# Mutating an antibody Fv against a streptococcal bacteriocin

The target was a *Streptococcus* bacteriocin of the lactococcin 972 family.

Target sequence: MAVWVDGGQWNYGVGWSGNFGYSDYLHSTRSHTATVKDGNKFSKDRAEAEAWARASIFKFPPTGMEYFYGF

Starting Fv, numbered sequentially along each chain: VH: EVQLVQSGAEVKKPGSSVKVSCKASGYSFTLAYFHWVRQAPGQGLEWIGEIDAEYGTTKYNQKFKDRATLTVDKSTSTAYMELSSLRSEDTAVYYCARVDLVSVSDDDEVWGQGTLVTVSS VL: DIQMTQSPSSVSASVGDRVTITCKASQSIYNDLAWYQQKPGKSPKLLIYKVGNLESGVPSRFSDSGSGTDFTLTISSLQPEDFATYFCQQEYDTPYTFGGGTKVEIK

The predicted pose of the binder on its target:
């Protein structure tokens, strides 16, 4: 999934290999985050303006995960 | 910013129950996990369990599984820990801690001020 | 349960000293270790998580190292505000157990 949201580019979903979920967020002017959640586990990445925040969880089957971005 | 304010100190008799509240102020109450940890006087830290603020799903330290109950109330932005069948060895300061899932905030993990529970006959 | 053995239990040190605290896990926890600081009457404060990740606002004199079972927290030049008790915690498997603590005191 690829969308423009809140002034940034958000790419998220199941990876090509079918064995991970990802959340990538890029914002040009604000510090920001990307997060993947799988039940009580999560992966979160923080980035400064103009850098990608990239989070992922490896899981098979890669179902039931939730994806977020934030400031 | 997120702040966690816990309920006041309690004095309880053996065999009774206690319910400690942990009220979050700020946004993103549900995009977080809440952990509960206790510390007996002059002692180390002991993890009790965690709760997903969105779904209310829990994990417990097996030591407490039969006596501890973690809940959340989204409408009041409050997490709760209830401990039943209290014994004198349950005398401790009980802490809640919130782990943030999404914000860029400087503190990914915030702790409440602690709640002293004293169990005495 | 994964046992976390922390040493020493206490350290007497002066301002400016280098302080090293160790934590040993009863089985591999990979890098899933956190370090906390606690001052008397206060709640714990997270310093470092997942080995090498300083929480925001934590001074750079704090660092850690290790993987697997053996971990070390280092305070490179002790400051007056660093006199406290320090705990490690494994975050690999429930229950997320803590070390017994190391009290850093004024010599």
């Amino acid at each position: 999934m690829a969308v423009w949201v809140d002034g940034g580019q958000w790419n998220y979903g199941v990876g090509w290999s079918g064995n991970f979920g990802y959340s990538d967020y890029l914002h040009s002017t604000r510090s920001h985050t990307a997060t993947v959640k799988d039940g009580n586990k999560f992966s979160k990445d923080r980035a400064e303006a103009e850098a990608w925040a990239r989070a992922s969880i490896f899981k098979f089957p890669p179902t039931g995960m939730e994806y977020f971005y934030g400031f | 910013e997120v702040q966690l304010v816990q309920s006041g100190a309690e004095v309880k008799k053996p065999g009774s129950s206690v319910k400690v509240s942990c009220k979050a102020s700020g946004y993103s109450f549900t995009l977080a996990y809440f952990h509960w940890v206790r510390q007996a006087p002059g002692q180390g830290l002991e993890w009790i369990g965690e709760i997903d603020a969105e779904y209310g799903t829990t994990k417990y330290n097996q030591k407490f599984k039969d006596r501890a109950t973690l809940t959340v109330d989204k409408s009041t932005s409050t997490a709760y820990m209830e401990l039943s069948s209290l014994r004198s060895e349950d005398t401790a300061v009980y802490y809640c801690a919130r782990v943030d899932l999404v914000s860029v905030s400087d503190d990914d993990e915030v702790w409440g001020q602690g709640t002293l529970v004293t169990v005495s006959s | 349960d994964i046992q976390m053995t922390q040493s020493p239990s206490s350290v007497s040190a002066s301002v400016g000293d280098r302080v090293t605290i160790t934590c040993k896990a009863s089985q591999s926890i990979y890098n899933d270790l956190a370090w906390y600081q606690q001052k008397p009457g206060k709640s714990p404060k997270l310093l470092i998580y997942k080995v090498g990740n300083l929480e925001s606002g934590v001074p750079s004199r704090f660092s850690d190292s290790g993987s697997g079972t053996d971990f070390t927290l280092t305070i490179s030049s002790l400051q007056p505000e660093d006199f406290a008790t320090y705990f490690c915690q494994q975050e690999y498997d429930t229950p997320y157990t803590f070390g017994g603590g190391t009290k850093v005191e004024i010599k």

All structures and changes in binding described here were computed, and none was checked by experiment.

## Heavy Tyr27Trp, Tyr33Glu, Leu101Trp and Ser105Asp

Taken together, heavy Tyr27Trp, Tyr33Glu, Leu101Trp and Ser105Asp were predicted to disfavor binding. Heavy Tyr33 and Leu101 had both rested against target Lys37 and Phe42, heavy Ser105 had made a backbone hydrogen bond to target Arg46, and heavy Tyr27 had no steady contact. The mutant could not be placed reliably, leaving the cause unresolved. The starting Fv remained the working design.

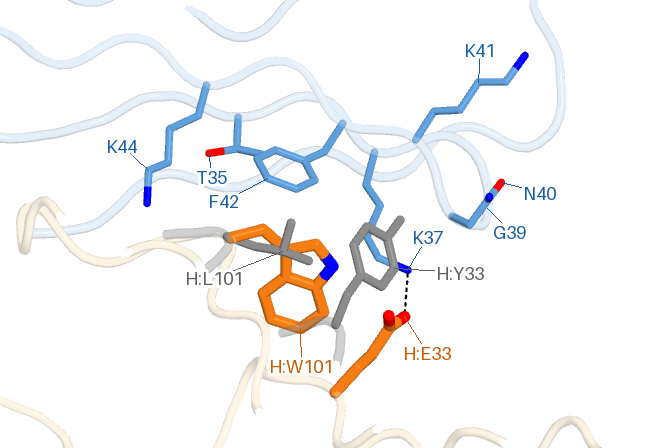
Heavy Leu101Trp and Tyr33Glu, with old side chains gray, new ones orange and target residues, including Lys37 and Phe42, blue. Throughout, dashed lines are the polar contacts of just the one model drawn; the text counts only contacts that most of the models share.

## Heavy Val104Tyr

With heavy Val104Tyr, predicted affinity improved. In CDR-H3, valine had touched target Ser31, Thr33, Arg46 and Phe71. Tyrosine gave up a backbone hydrogen bond to Arg46 but kept these neighbors, reached His32 and hydrogen-bonded to Glu48. Its larger ring and hydroxyl probably suited this partly polar surface. Light Tyr96 also gained a hydrogen bond to target Asn40. This mutant became the working design.

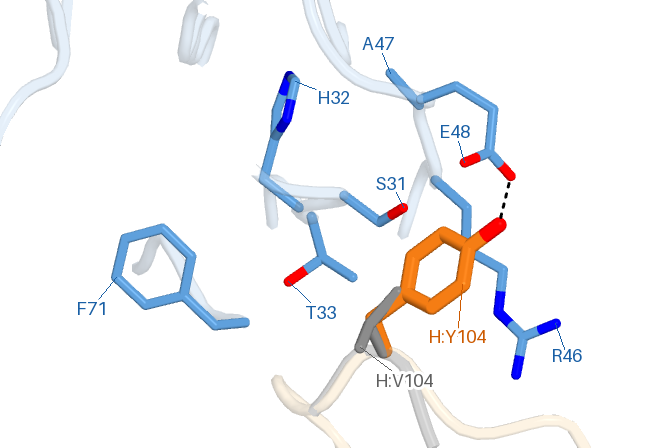
Heavy Val104Tyr among target His32, Arg46, Glu48 and Phe71.

## Heavy Tyr33Leu and Val102Ala

The mutant with heavy Tyr33Leu and Val102Ala was a far weaker predicted binder than the working design. Tyr33, in CDR-H1, had hydrogen-bonded to the backbone of target Gly39, and Val102, in CDR-H3, had lain against target Phe68. Leucine lacks a hydroxyl and alanine offers less nonpolar surface, but neither effect was isolated. The mutant had no dependable pose and was dropped.

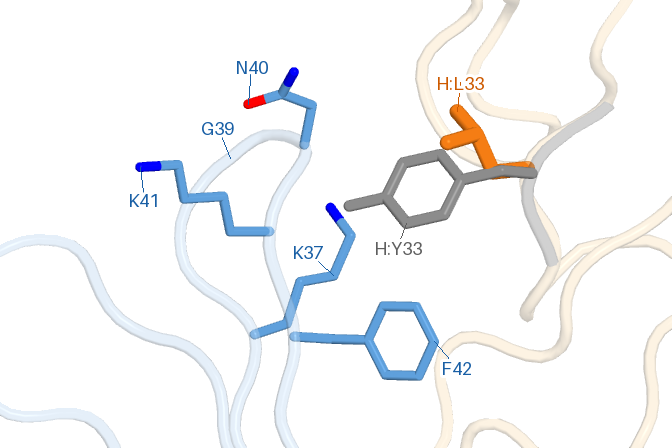
Heavy Tyr33Leu, overlaid on the earlier pose, near target Gly39, Asn40 and Phe42.

## Heavy Leu101Thr and Tyr104Met

Introducing heavy Leu101Thr and Tyr104Met brought a large decline in predicted binding. Threonine offered less hydrocarbon to target Lys37 and Phe42, and methionine lacked the hydroxyl that had reached target Glu48. Either loss could have mattered, although the modelled complex was too uncertain to tell. Neither mutation was kept.

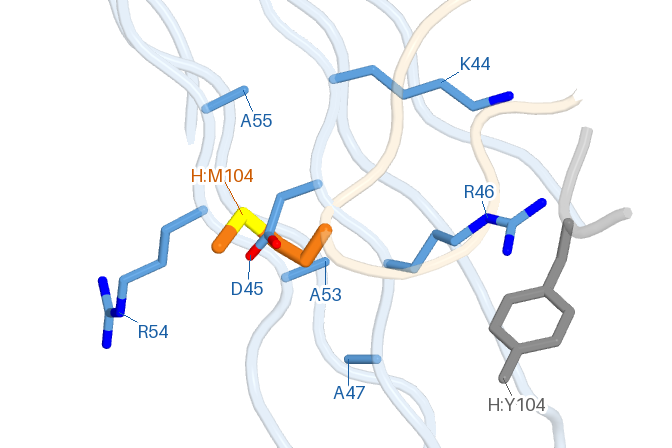
Heavy Tyr104Met, overlaid on the earlier pose, with target Lys44, Arg46 and Arg54.

## Light Tyr96His

Taken on its own, light Tyr96His appeared neutral for predicted binding. The CDR-L3 tyrosine had hydrogen-bonded to Asn40 in a target loop, whereas histidine found no lasting partner. That bond therefore seemed to contribute little. The working design kept tyrosine.

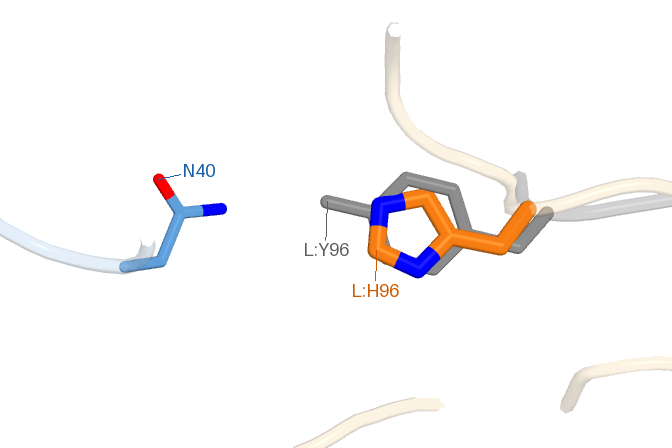
Light Tyr96His near target Asn40.

## Heavy Tyr33Glu, Val102Ala, Ser105Gly and Asp108Glu

With heavy Tyr33Glu, Val102Ala, Ser105Gly and Asp108Glu, predicted affinity worsened sharply. Heavy Asp108 had formed salt bridges with target Lys44 and Arg46. A longer acid might have misaligned them, glycine might have loosened CDR-H3, and the other mutations might have cost packing. No trustworthy pose emerged to support these ideas, and the set was discarded.

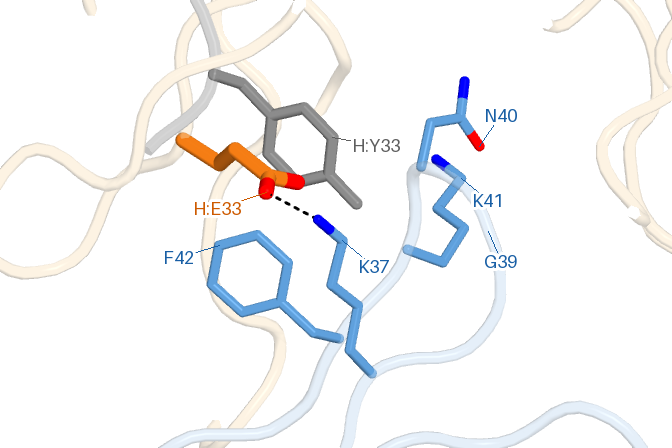
Heavy Tyr33Glu with target Lys37, Gly39, Asn40 and Phe42.

## Heavy Leu101Ile

The mutant with heavy Leu101Ile was a weaker predicted binder than the working design. Like leucine, isoleucine made a backbone hydrogen bond to target Thr35 and lay against Lys37 and Phe42, so the contacts did not explain the decline. Branching nearer the backbone may have fitted less comfortably. Leucine stayed.

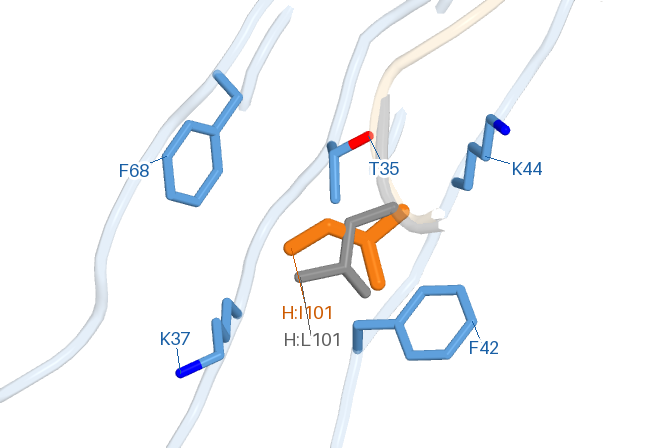
Heavy Leu101Ile beside target Thr35, Lys37 and Phe42.

## Heavy Leu31Asn and Tyr104Val

Introducing heavy Leu31Asn and Tyr104Val produced a steep fall in predicted binding. Leu31, in CDR-H1, had leaned on target Phe68, and the second mutation undid the earlier gain at heavy position 104. That reversal was the likelier cause, but the mutations were not separated and the pose was unreliable. Both were set aside.

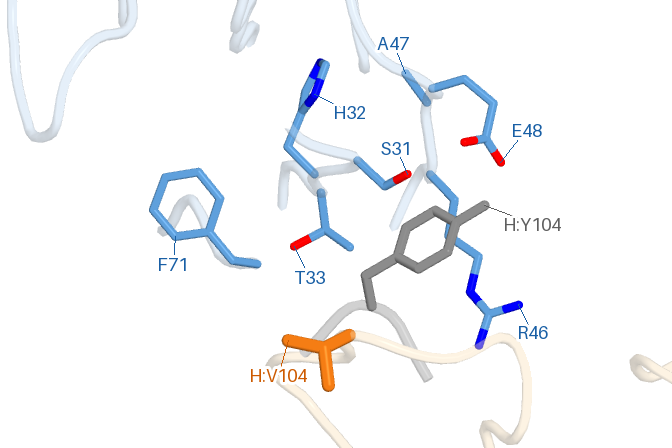
Heavy Tyr104Val, overlaid on the earlier pose, near target His32, Glu48 and Phe71.

## Heavy Tyr104Asp

On its own, heavy Tyr104Asp was predicted to disfavor binding strongly. Aspartate gained a salt bridge with target Arg46 and a hydrogen bond to Ser31, but lost His32 and Glu48. The new bonds apparently could not replace the ring, perhaps because a carboxylate is costly to strip of water and would repel target Glu48. Tyrosine was retained.

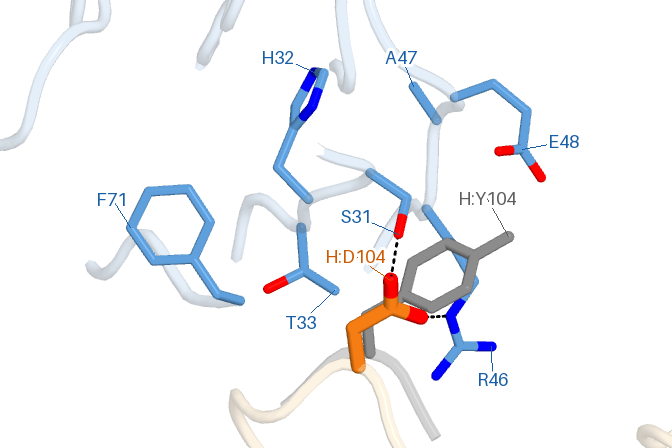
Heavy Tyr104Asp with target Ser31, Arg46 and Glu48.

## Heavy Tyr55Lys and Tyr104Pro

With heavy Tyr55Lys and Tyr104Pro, computed affinity worsened greatly. In CDR-H2, lysine replaced tyrosine's packing and hydrogen bond to target Glu66 with a salt bridge. Proline, which has no amide hydrogen, lost the backbone pairing with target Phe71, along with contacts to Ser31, His32 and Glu48, though it made a backbone bond to Arg46.

Elsewhere, heavy Tyr33 and Glu50 lost their hydrogen bonds to target Gly39 and Asn40. New contacts, such as light Asp32 against target Lys41, evidently did not compensate, and the working design stood.

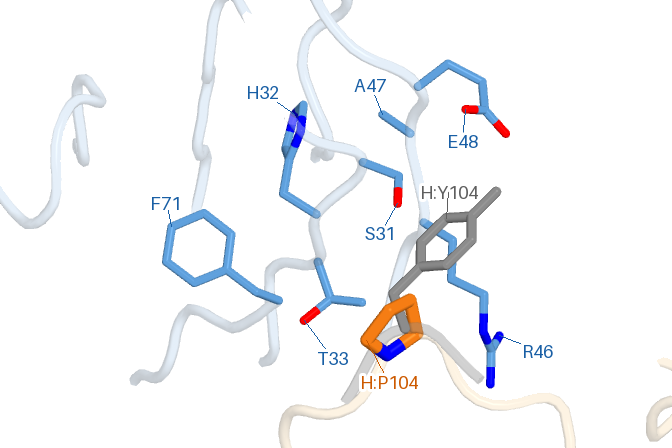
Heavy Tyr104Pro with target Thr33, Arg46 and Phe71.

## Heavy Tyr104Val and light Val51Thr

The mutant with heavy Tyr104Val and light Val51Thr was predicted to bind far more weakly than the working design. Valine preserved the backbone pairing with target Phe71 but lost the Glu48 hydrogen bond and the packing against Arg46. Light position 51, in CDR-L2, made no steady contact in either form, which pointed to the missing tyrosine without proving it responsible. The pair was rejected.

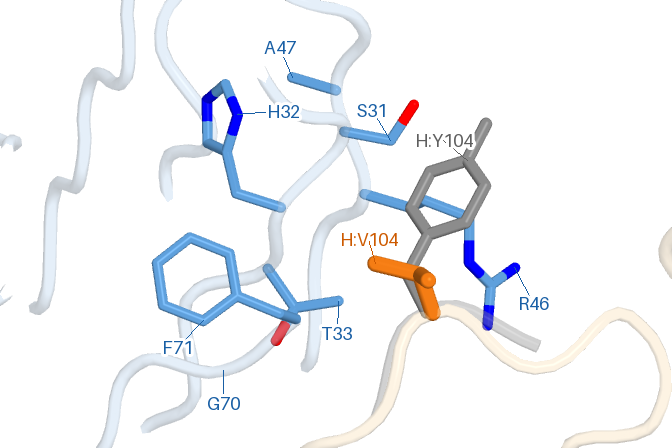
Heavy Tyr104Val among target His32, Thr33, Arg46 and Phe71.

## Heavy Tyr33Ile and Glu54Lys

Introducing heavy Tyr33Ile and Glu54Lys gave an improvement in predicted binding. Isoleucine touched only target Asn40, giving up Lys37, Gly39 and Phe42, while heavy Lys59 and light Tyr96 lost their contacts with Asn40. In CDR-H2, Glu54 had lacked a steady partner, and lysine just grazed target Glu66.

These sparser contacts did not account for the gain. A positive charge in place of a negative one near target Glu66 may have helped, but neither mutation was tested alone. Both entered the working design.

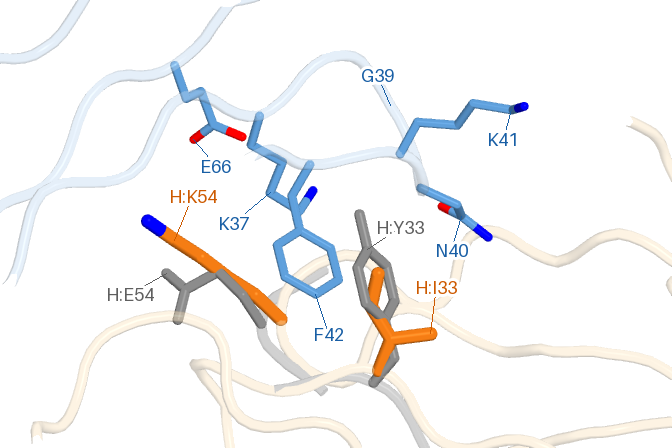
Heavy Tyr33Ile and Glu54Lys with target Asn40, Phe42 and Glu66.

## Heavy Tyr55Gly, Leu101Asp, Val102Ile and Ser105Phe

Together, heavy Tyr55Gly, Leu101Asp, Val102Ile and Ser105Phe were predicted to disfavor binding severely. Glycine removed the side chain that had engaged target Glu66, and aspartate put a charge where leucine had covered target Phe42. The other two added bulk where CDR-H3 had made backbone bonds to target Thr33 and Arg46. Without a credible pose, all remained possible causes, and none was carried forward.

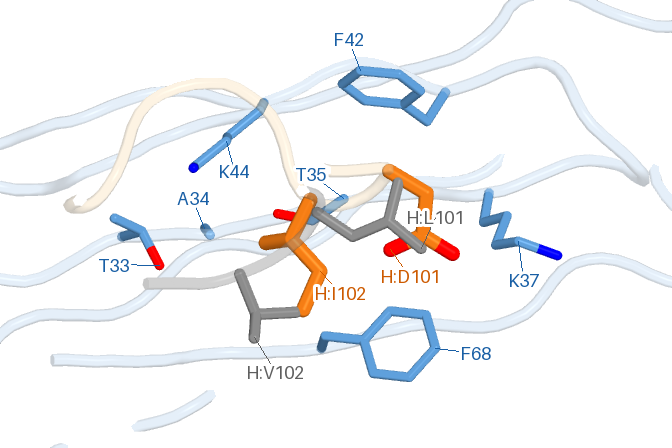
Heavy Val102Ile and Leu101Asp, overlaid on the earlier pose, near target Thr35, Phe42 and Phe68.

## Heavy Leu31Asn and Asp100Glu, light Tyr30Gly and Val51Ala

With heavy Leu31Asn and Asp100Glu and light Tyr30Gly and Val51Ala, predicted affinity improved. Heavy position 31 only brushed target Phe68 before and after, and neither light position engaged the target steadily. Heavy Glu100, in CDR-H3, kept the backbone hydrogen bond to target Lys44 but lost the salt bridge, while heavy Asp108 settled against that lysine. This rearrangement may have helped, but the contacts offered no clear explanation or single cause. All four joined the working design.

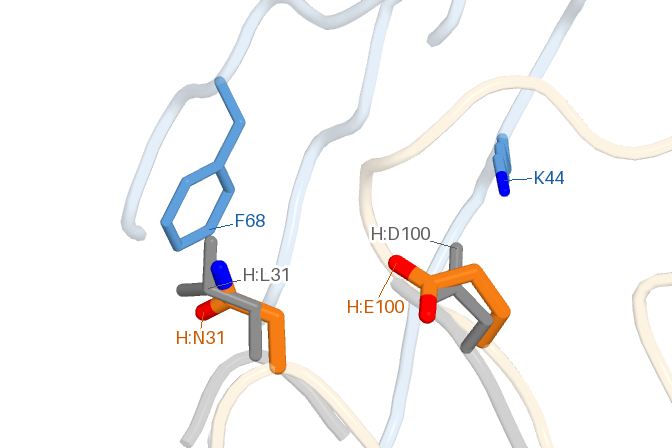
Heavy Asp100Glu and Leu31Asn with target Lys44 and Phe68.

## Heavy Leu101Val, Ser105Val, Asp106Ser and Asp107Ser

The mutant with heavy Leu101Val, Ser105Val, Asp106Ser and Asp107Ser was a much weaker predicted binder than the working design. Heavy Ser105 and Asp106 had made backbone bonds to target Arg46, which heavy Asp107 had skimmed. Removing two acids near that arginine, or shortening the leucine over target Phe42, could have been costly. The mutant's placement was uncertain, and it was not adopted.

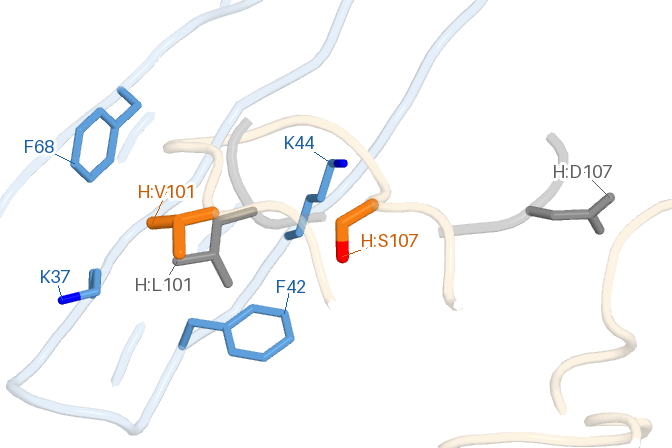
Heavy Leu101Val and Asp107Ser, overlaid on the earlier pose, with target Lys37, Phe42 and Lys44.

## Heavy Asp52Tyr and Ser105Arg, light Tyr49Arg and Glu91Asp

Introducing heavy Asp52Tyr and Ser105Arg with light Tyr49Arg and Glu91Asp led to a large drop in predicted binding. Heavy Asp52 had formed a salt bridge with target Lys37, and light Glu91 a backbone bond to target Lys41. Both arginines replaced residues near target Arg46. Lost attraction and added repulsion were plausible, though no reliable pose supported either. The working design was unchanged.

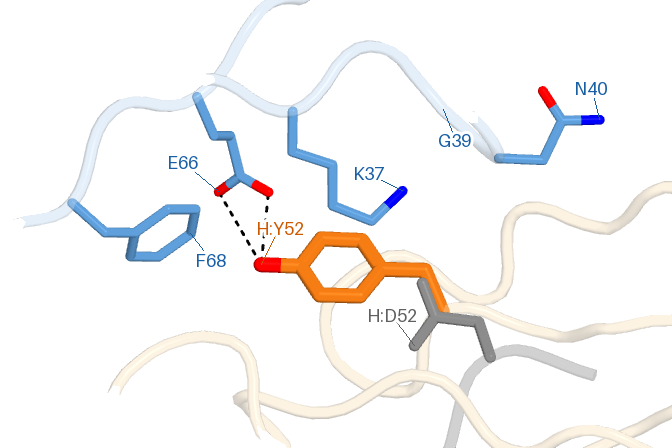
Heavy Asp52Tyr with target Lys37, Asn40 and Glu66.

## The final design and what the target favored

The best design carried heavy Leu31Asn, Tyr33Ile, Glu54Lys, Asp100Glu and Val104Tyr with light Tyr30Gly and Val51Ala. Its interface was modelled with confidence, and its predicted binding was far better than that of the starting Fv.

Final sequence: VH: EVQLVQSGAEVKKPGSSVKVSCKASGYSFTNAIFHWVRQAPGQGLEWIGEIDAKYGTTKYNQKFKDRATLTVDKSTSTAYMELSSLRSEDTAVYYCARVELVSYSDDDEVWGQGTLVTVSS VL: DIQMTQSPSSVSASVGDRVTITCKASQSIGNDLAWYQQKPGKSPKLLIYKAGNLESGVPSRFSDSGSGTDFTLTISSLQPEDFATYFCQQEYDTPYTFGGGTKVEIK

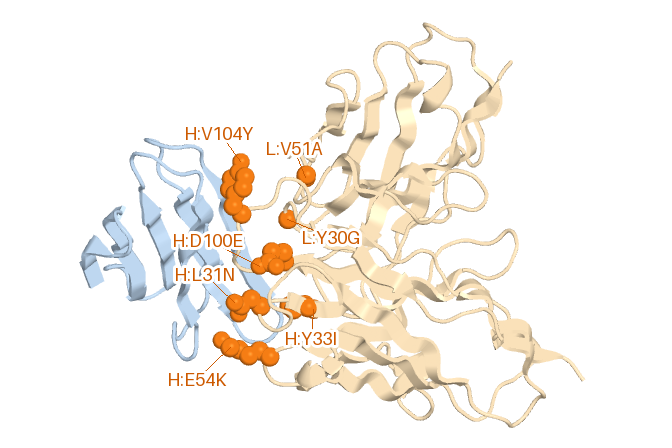
The final complex, with the target pale blue, the binder pale orange and side chains that differ from the start as orange spheres.

The predictions favored an interface carried by CDR-H3, with backbone hydrogen bonds to target strand residues Thr33, Thr35, Lys44 and Arg46. The clearest preferences were tyrosine at heavy 104, spanning target His32, Arg46, Glu48 and Phe71, and leucine at heavy 101, against target Lys37 and Phe42. Heavy Val99 and Val102 supplied nonpolar cover for target Phe42 and Phe68.

Around this core, the favored design kept acids at heavy 50, 52 and 108, facing target Asn40, Lys37 and Lys44, and tyrosine at heavy 55 against target Glu66, although none was tested singly. Heavy Ile33 and Lys54 were favored as a pair.

The predictions argued against smaller or charged replacements for heavy Tyr104, even when a salt bridge resulted, and against even isoleucine for heavy Leu101. Less directly, they discouraged trimming heavy Val102, replacing heavy Ser105, and removing acids or adding bases near target Arg46.